# Edits to a nanobody against a Cupriavidus monooxygenase

The target was the antibiotic biosynthesis monooxygenase from Cupriavidus sp. SK-4.

Target sequence: MGVNAMPGSGTVIMTTDLRIKENEEQAAIGILDALAASSRAEQGCVSYCYYRAKGDKATYFLLEKWEDKAAFARHRESAHLRSGLDALAALWELPPAFKAWIEA

Starting nanobody, numbered sequentially along the chain: QVQLVESGGGLVQAGGSLRLSCAASGSVSSILAVGWYRQAPGKERELVAAIDFVLGNTYYADSVKGRFTISRDNAKNTVYLQMNSLKPEDTAVYYCAAVTSLGGRAYWGQGTQVTVSS

Computed backbone of the complex, before any changes:
């Protein structure tokens, strides 16, 4: 329809699969909660959510949306992401697996 | 689905260097991240370094930061671990593991022995 009839044409959609070490789940949740709160406050963050796998307390899924590549690039350079990743890295059972998506 | 083969291990004196290779075959386009792990006798396996294929981020355990470098040769479907300033404490079997878009568990190699003598 107009210029705004194409929502999401610059949108960045990322997912992350995480596997956390046994008995580190509560610590991981604390870090993820803080990271999500800080990320949602960034200019250009559309959404930032994470979920735990049903029946598996060690497996997590993050879904994040950013208005454009510039917003995602600023997020990648942020102090809260760097601090969050550093803290989480000590708790990973497996390295994070990232995937980029587009609207279907 | 994905097969991983480690190579490059061996015996080296403390202070020396080794480069490990993790060659991937099979459904290699499904690989999203590779981690190097090590396990010393009587110890739990630990993640030493990782590289994600999507964003290019690298991660290192505190015990190896500044000494080890993980890198990728996309054309050869191979991930490397450059290990410098090796210490006897680095002695272990080193494994690579791949996390894939297929979900489920990681795929593991069989491991390569690294022995650092003083």
């Amino acid at each position: 329809m107009g210029v705004n009839a194409m929502p999401g044409s610059g949108t960045v959609i990322m997912t992350t699969d995480l596997r956390i070490k046994e008995n580190e789940e509560q610590a991981a949740i604390g870090i993820l909660d803080a990271l999500a709160a800080s990320s949602r406050a960034e200019q250009g963050c559309v959404s930032y959510c994470y979920y735990r796998a049903k029946g598996d307390k060690a497996t997590y899924f993050l879904l994040e949306k950013w208005e454009d590549k510039a917003a995602f690039a600023r997020h990648r350079e942020s102090a809260h992401l760097r601090s969050g990743l550093d803290a989480l890295a000590a708790l990973w059972e497996l390295p994070p697996a990232f995937k980029a998506w587009i609207e279907a | 689905q994905v097969q991983l083969v480690e190579s490059g291990g061996g015996l080296v004196q403390a202070g020396g260097s080794l480069r490990l290779s993790c060659a991937a075959s099979g459904s290699v386009s499904s690989i999203l991240a590779v981690g190097w792990y090590r396990q010393a006798p009587g110890k739990e396996r630990e993640l030493v370094a990782a590289i994600d294929f999507v964003l290019g981020n690298t991660y290192y355990a505190d015990s190896v930061k500044g000494r080890f470098t993980i890198s990728r040769d996309n054309a050869k479907n191979t991930v490397y671990l450059q290990m410098n300033s090796l210490k006897p404490e680095d002695t272990a079997v080193y494994y690579c593991a791949a996390v894939t878009s297929l979900g489920g568990r990681a795929y593991w190699g069989q491991g390569t022995q690294v022995t650092v003598s003083s």

All structures and binding outcomes described here were predictions, with no experimental measurements behind them.

## Round 1: Asp52 to Ala and Ala106 to Thr

The starting binder, which served as the first reference, received two edits: Asp52 to Ala in CDR2 and Ala106 to Thr in CDR3. The original residues lay against target Phe98 and Leu94, respectively. The pair was predicted to be very harmful. No reliable binding arrangement emerged, so neither edit could be singled out as the cause.

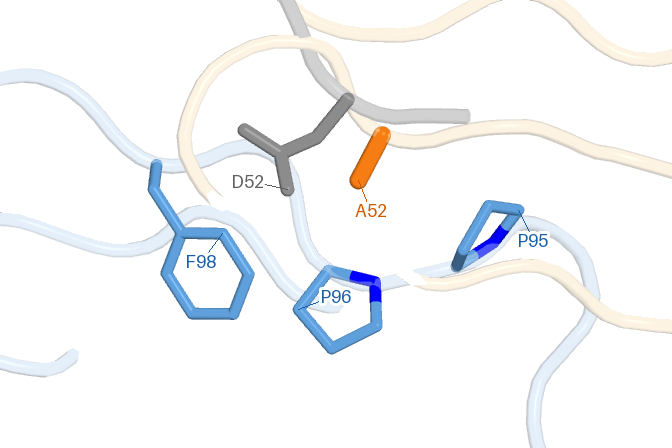
Binder Asp52 (gray) to Ala (orange), with target Pro95, Pro96 and Phe98 (blue). These views use one predicted model apiece and draw its polar contacts as dashes; the text follows the consensus of the predictions, so the two can differ.

## Round 2: Asp52 to Ile and Leu102 to Pro

Binder Asp52, beside target Phe98, became Ile, while Leu102 in CDR3, which had no consistent partner, became Pro. This combination was predicted to be helpful and became the reference.

Ile52 met target Pro96 and Phe98, and Pro102 grazed target Asp17. Binder Ser101 and the Gly103 backbone gained hydrogen bonds to that aspartate. Binder Tyr59 traded target Pro96 for Ala89, and binder Leu55 lost target Phe72. Isoleucine plausibly suited the nonpolar patch better than a carboxylate, and proline may have stiffened CDR3, but their contributions were not separated.

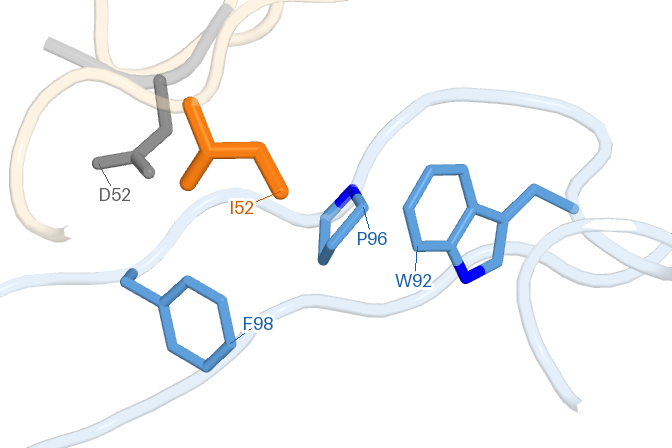
Binder Asp52 to Ile, with target Trp92, Pro96 and Phe98.

## Round 3: Gly103 to Ser

Serine replaced binder Gly103, whose backbone hydrogen-bonded to target Asp17. The edit was predicted to be severely harmful and was dropped. The complex could not be modelled with confidence; this part of CDR3 may have needed the small size or unusual backbone angles of glycine.

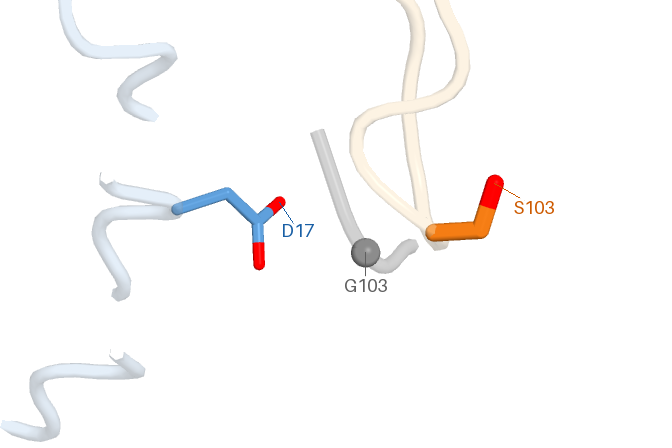
Binder Gly103 to Ser, with target Asp17.

## Round 4: Leu32 to Ser

In CDR1, binder Leu32 rested on the target strand at Ala97 and Lys99 and was changed to Ser. Predicted to be very helpful, the edit entered the reference.

Ser32 retained the contact with target Ala97. Binder Ser101 and Pro102 now reached target Lys99, and the proline also met target Trp101, although the bond from binder Ser101 to target Asp17 disappeared. Removing the bulky leucine may have let CDR3 settle against the strand.

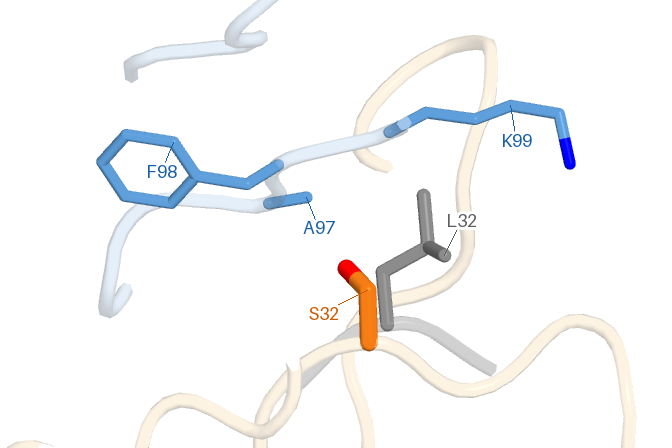
Binder Leu32 to Ser, with target Ala97, Phe98 and Lys99.

## Round 5: Leu55 to Tyr

Binder Leu55 in CDR2, which touched target Arg76 and Phe98, became Tyr. This was predicted to be harmless but brought no gain, so leucine stayed. Tyrosine kept both partners and added target Phe72, suggesting that there was room for a ring but little reward for the extra contact.

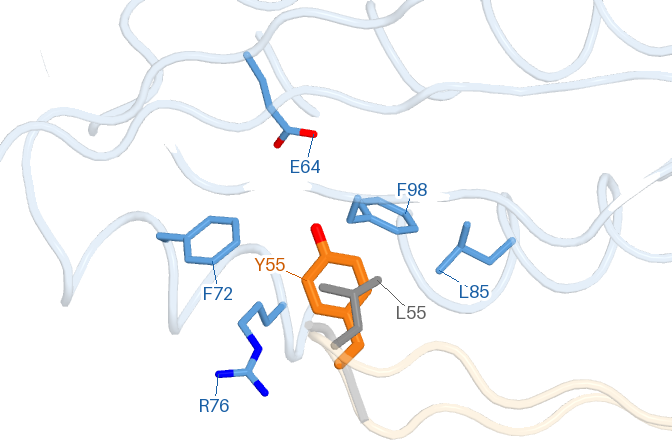
Binder Leu55 to Tyr, with target Phe72, Arg76, Leu85 and Phe98.

## Round 6: Gly35 to Trp

Tryptophan was placed at binder Gly35, a CDR1 residue that only brushed target Pro95. The change was predicted to be highly harmful and was discarded. No dependable complex was obtained, possibly because the large indole could not fit where the target loop approached the nanobody.

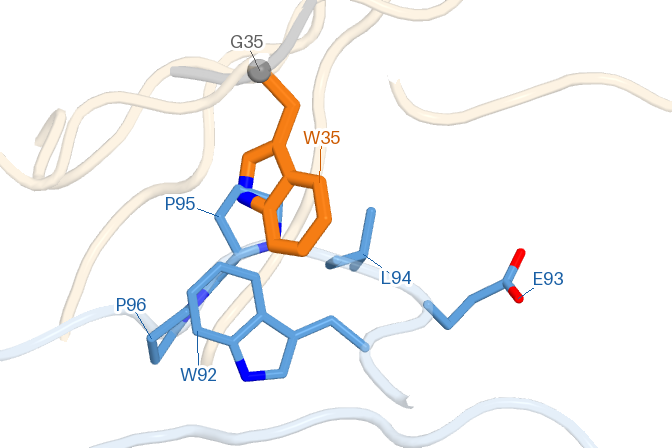
Binder Gly35 to Trp, laid onto the reference pose, with target Trp92 through Pro96.

## Round 7: Ala33 to Glu and Leu55 to Phe

Binder Ala33, in contact with target Pro95, became Glu, and binder Leu55, against target Arg76 and Phe98, became Phe. Together they were predicted to be very harmful, and neither was kept. The binder could not be placed reliably. Since position 55 had tolerated tyrosine, a charge beside the nonpolar proline was the likelier cause, though it was not tested alone.

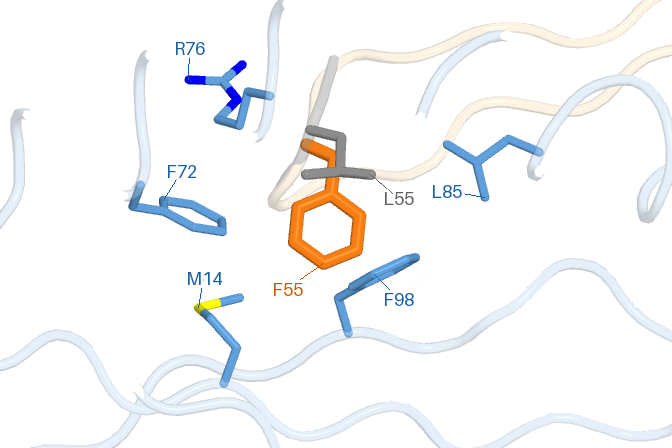
Binder Leu55 to Phe, laid onto the reference pose, with target Met14, Phe72, Arg76 and Phe98.

## Round 8: Val54 to Pro and Gly104 to Leu

Proline replaced binder Val54, which leaned on target Phe98, and leucine replaced binder Gly104, which skimmed target Asp17, Leu94 and Ala97. The pair was predicted to be strongly harmful, leaving the reference unchanged.

Pro54 still met target Phe98, while Leu104 pressed against target Asp17, Leu18 and Arg19. Binder Leu55 regained target Phe72, but binder Ala33, Ile52 and Tyr59 lost target Pro95, Trp92 and Leu85, respectively. Either added bulk in CDR3 or a constrained CDR2 backbone could have shifted the binder.

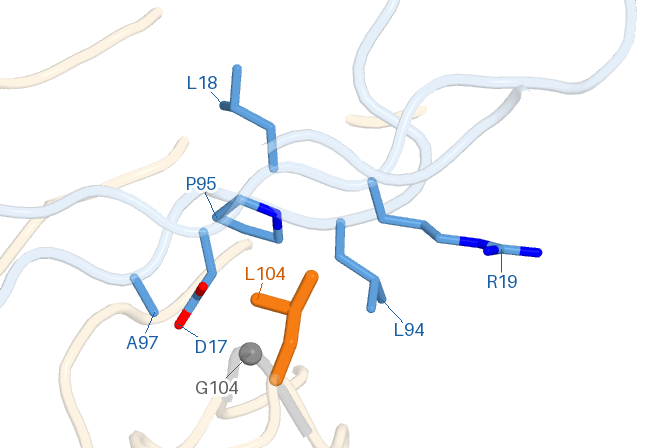
Binder Gly104 to Leu, with target Asp17, Leu18, Arg19 and Leu94.

## Round 9: Gly104 to Arg

Binder Gly104, with its marginal contacts to target Asp17, Leu94 and Ala97, was next changed alone to Arg. The edit was predicted to be very harmful and was rejected.

Arginine reached target Asp17, Leu18 and Arg19, bringing its positive charge near that of Arg19, and binder Ser101 lost target Lys99. Repulsion may have contributed, but uncharged leucine had occupied the same spot in the previous variant, so crowding was a plausible shared explanation.

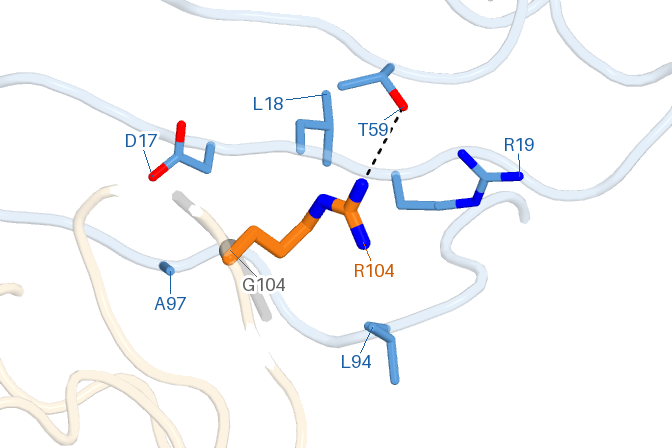
Binder Gly104 to Arg, with target Asp17, Leu18, Arg19 and Ala97.

## Round 10: Asn57 to Tyr

In CDR2, binder Asn57 made only glancing contact with target Leu85 and was replaced by Tyr. This edit was predicted to be helpful and was carried into the reference.

The ring lay against target Arg82, Leu85 and Trp92, and the tyrosine hydrogen-bonded to both the backbone and side chain of target Asp86. Binder Tyr59 gave up target Leu85. Tyrosine probably spanned a gap to the helix that asparagine could not fill, supplying both a nonpolar face and a polar tip.

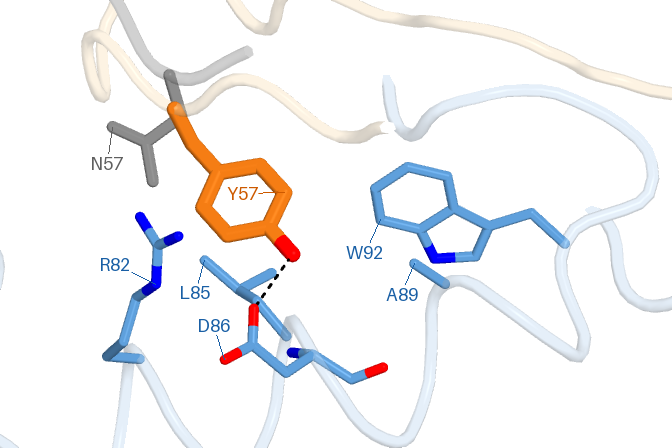
Binder Asn57 to Tyr, with target Arg82, Leu85, Asp86 and Trp92.

## Round 11: Ala106 to Met

Binder Ala106, seated against target Leu94, was lengthened to Met. The prediction marked this as very harmful, and alanine was retained. Methionine still touched that leucine, but binder Ala33 lost target Pro95 and binder Tyr59 lost target Trp92. The longer side chain may have propped the surfaces apart.

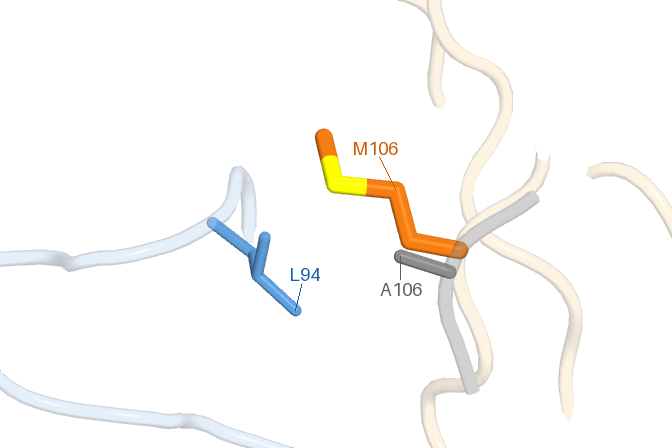
Binder Ala106 to Met, with target Leu94.

## Round 12: Gly35 to Glu

Glutamate replaced binder Gly35, just within reach of target Pro95. It was predicted to be severely harmful and was not adopted.

Binder Glu35 and Leu47 both contacted target Pro95, while binder Val54 and Leu55 gained target Phe72 and Leu85, respectively. However, binder Ser32 and Ala33 lost target Ala97 and Pro95, and framework Tyr37 lost its hydrogen bond to the target Glu93 backbone. Together with the tryptophan result, this suggested that a sizeable side chain here displaced the target loop.

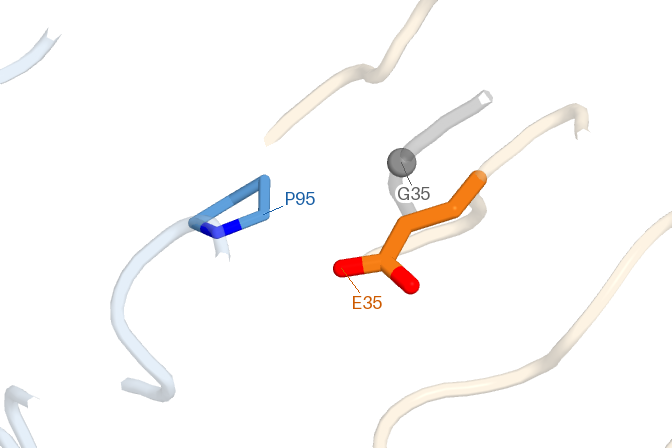
Binder Gly35 to Glu, with target Pro95.

## Round 13: Leu55 to Ile and Ser101 to Ile

Binder Leu55 and Ser101 both became Ile. The leucine had touched target Arg76 and Phe98; the serine had touched target Ala97 and Lys99 and hydrogen-bonded to the Phe98 backbone. The pair was predicted to be harmful and was set aside.

Both isoleucines kept the packing partners, but the hydrogen bond vanished. Binder Ala33, Val99 and Pro102 also lost target Pro95, Ala97 and Lys99, respectively. Branched bulk at position 101 may have lifted CDR3 from the strand, although neither edit was isolated.

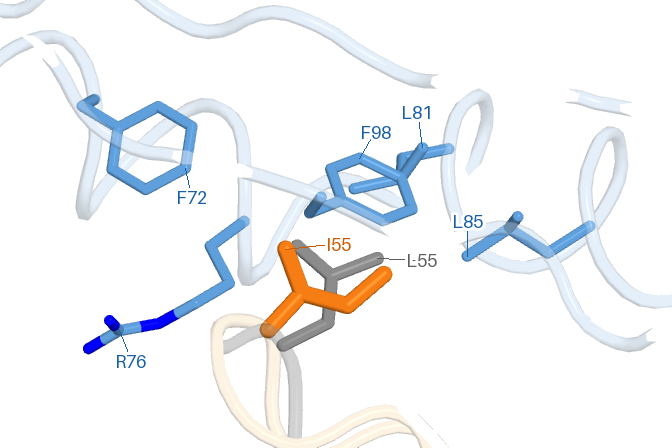
Binder Leu55 to Ile, with target Phe72, Arg76, Leu85 and Phe98.

## Round 14: Tyr57 to Asp and Pro102 to Tyr

Binder Tyr57, which engaged target Arg82, Leu85, Asp86 and Trp92, became Asp. Binder Pro102, against target Lys99 and Trp101, became Tyr. These edits were predicted to be very harmful, so the reference stood.

Asp57 formed a salt bridge with target Arg76 in place of the ring's contacts, and Tyr102 scarcely reached target Lys99. Binder Ala33, Ile52 and Val54 lost target Pro95, Trp92 and Met14, respectively. The charge pair probably could not replace the aromatic packing, though Tyr102 may have shared responsibility.

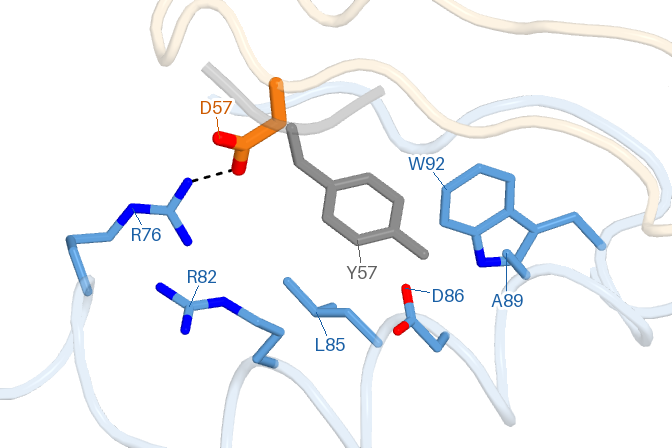
Binder Tyr57 to Asp, with target Arg76, Arg82, Leu85, Asp86 and Trp92.

## Round 15: Ser32 to Trp and Ala106 to Phe

Tryptophan replaced binder Ser32, which touched target Ala97 and by now hydrogen-bonded to the Phe98 backbone. Phenylalanine replaced binder Ala106, beside target Leu94. The combination was predicted to be highly harmful and was discarded. No trustworthy bound structure resulted. Both positions had fared better with smaller residues, so crowding at either was plausible.

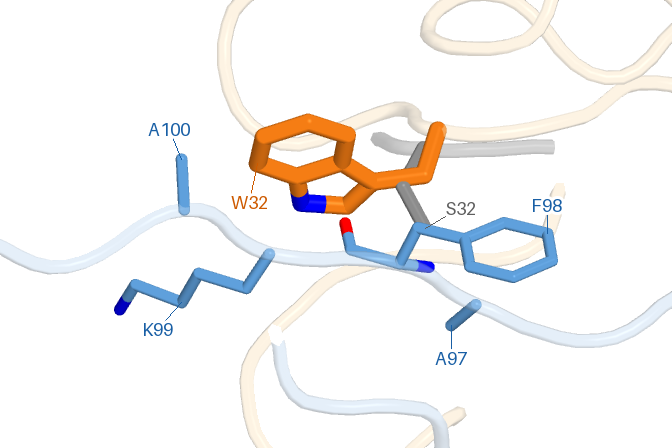
Binder Ser32 to Trp, with target Ala97 through Ala100.

## Round 16: Pro102 to Arg

Binder Pro102, lying on target Lys99 and Trp101, became Arg. The edit was predicted to be harmless, without advantage, and proline remained.

Arginine found no lasting partner. Binder Ser101 lost target Ala97 and its bond to the Phe98 backbone, and binder Gly103 lost its bond to target Asp17, while binder Tyr57 gained one to the target Leu85 backbone. The contacts did not readily explain why these losses cost so little.

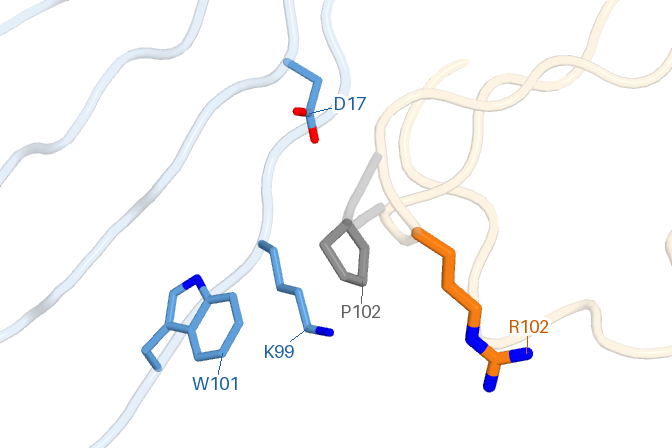
Binder Pro102 to Arg, with target Asp17, Lys99 and Trp101.

## Round 17: Ser101 to Gly

Binder Ser101, which contacted target Ala97 and Lys99 and bonded to the Phe98 backbone, was trimmed to Gly. The predicted effect was neutral, and the reference kept serine. Glycine only brushed target Asp17 and Ala97 through Lys99, while binder Ser32 gained packing against target Phe98 and binder Leu55 against target Leu85. The serine's hydrogen bond appeared dispensable, perhaps because other contacts compensated.

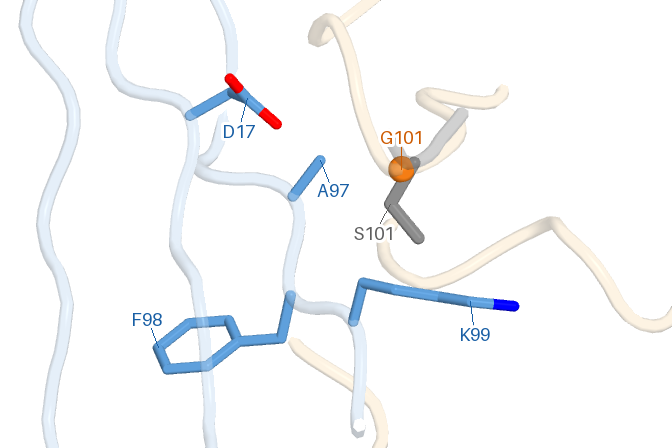
Binder Ser101 to Gly, with target Asp17, Ala97, Phe98 and Lys99.

## Final design: Leu32 to Ser, Asp52 to Ile, Asn57 to Tyr and Leu102 to Pro

The reference from round 10 was the best design overall. Its interface was modelled with confidence, and its combined edits were predicted to be very helpful relative to the start.

Final sequence: QVQLVESGGGLVQAGGSLRLSCAASGSVSSISAVGWYRQAPGKERELVAAIIFVLGYTYYADSVKGRFTISRDNAKNTVYLQMNSLKPEDTAVYYCAAVTSPGGRAYWGQGTQVTVSS

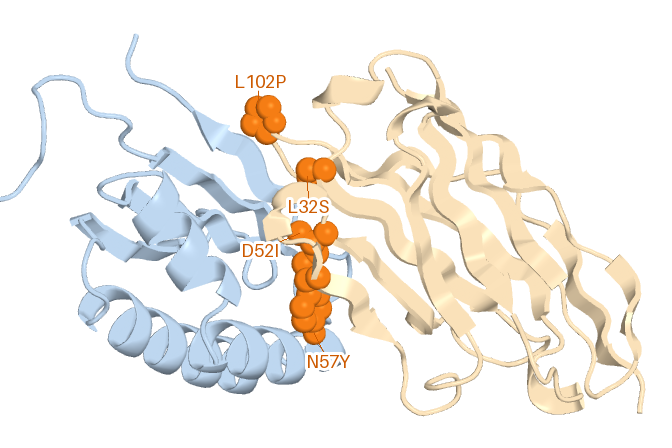
The final complex, with the target pale blue, the binder pale orange and side chains differing from the start as orange spheres.

The predictions favored a close, largely nonpolar fit along the target from Trp92 to Lys99. Binder Ile52, Val54 and Leu55 surrounded target Phe98, while binder Ala33, Ala50, Val99 and Ala106 covered target Leu94 and Pro95. Binder tyrosines 57 and 59 joined target Trp92 to the neighboring helix, with position 57 favoring a ring able to hydrogen-bond to target Asp86. Binder Ser32 and Tyr37 supplied hydrogen bonds to the target backbone.

Small residues were favored where the chains came close: serine at binder position 32, alanine at 106 and probably 33, and glycine at 35, 103 and 104. Position 55 tolerated tyrosine, 101 glycine and 102 arginine. The predictions argued against adding bulk or charge at the tight positions, and against gaining a local contact at the expense of the wider fit around target Trp92 and Pro95.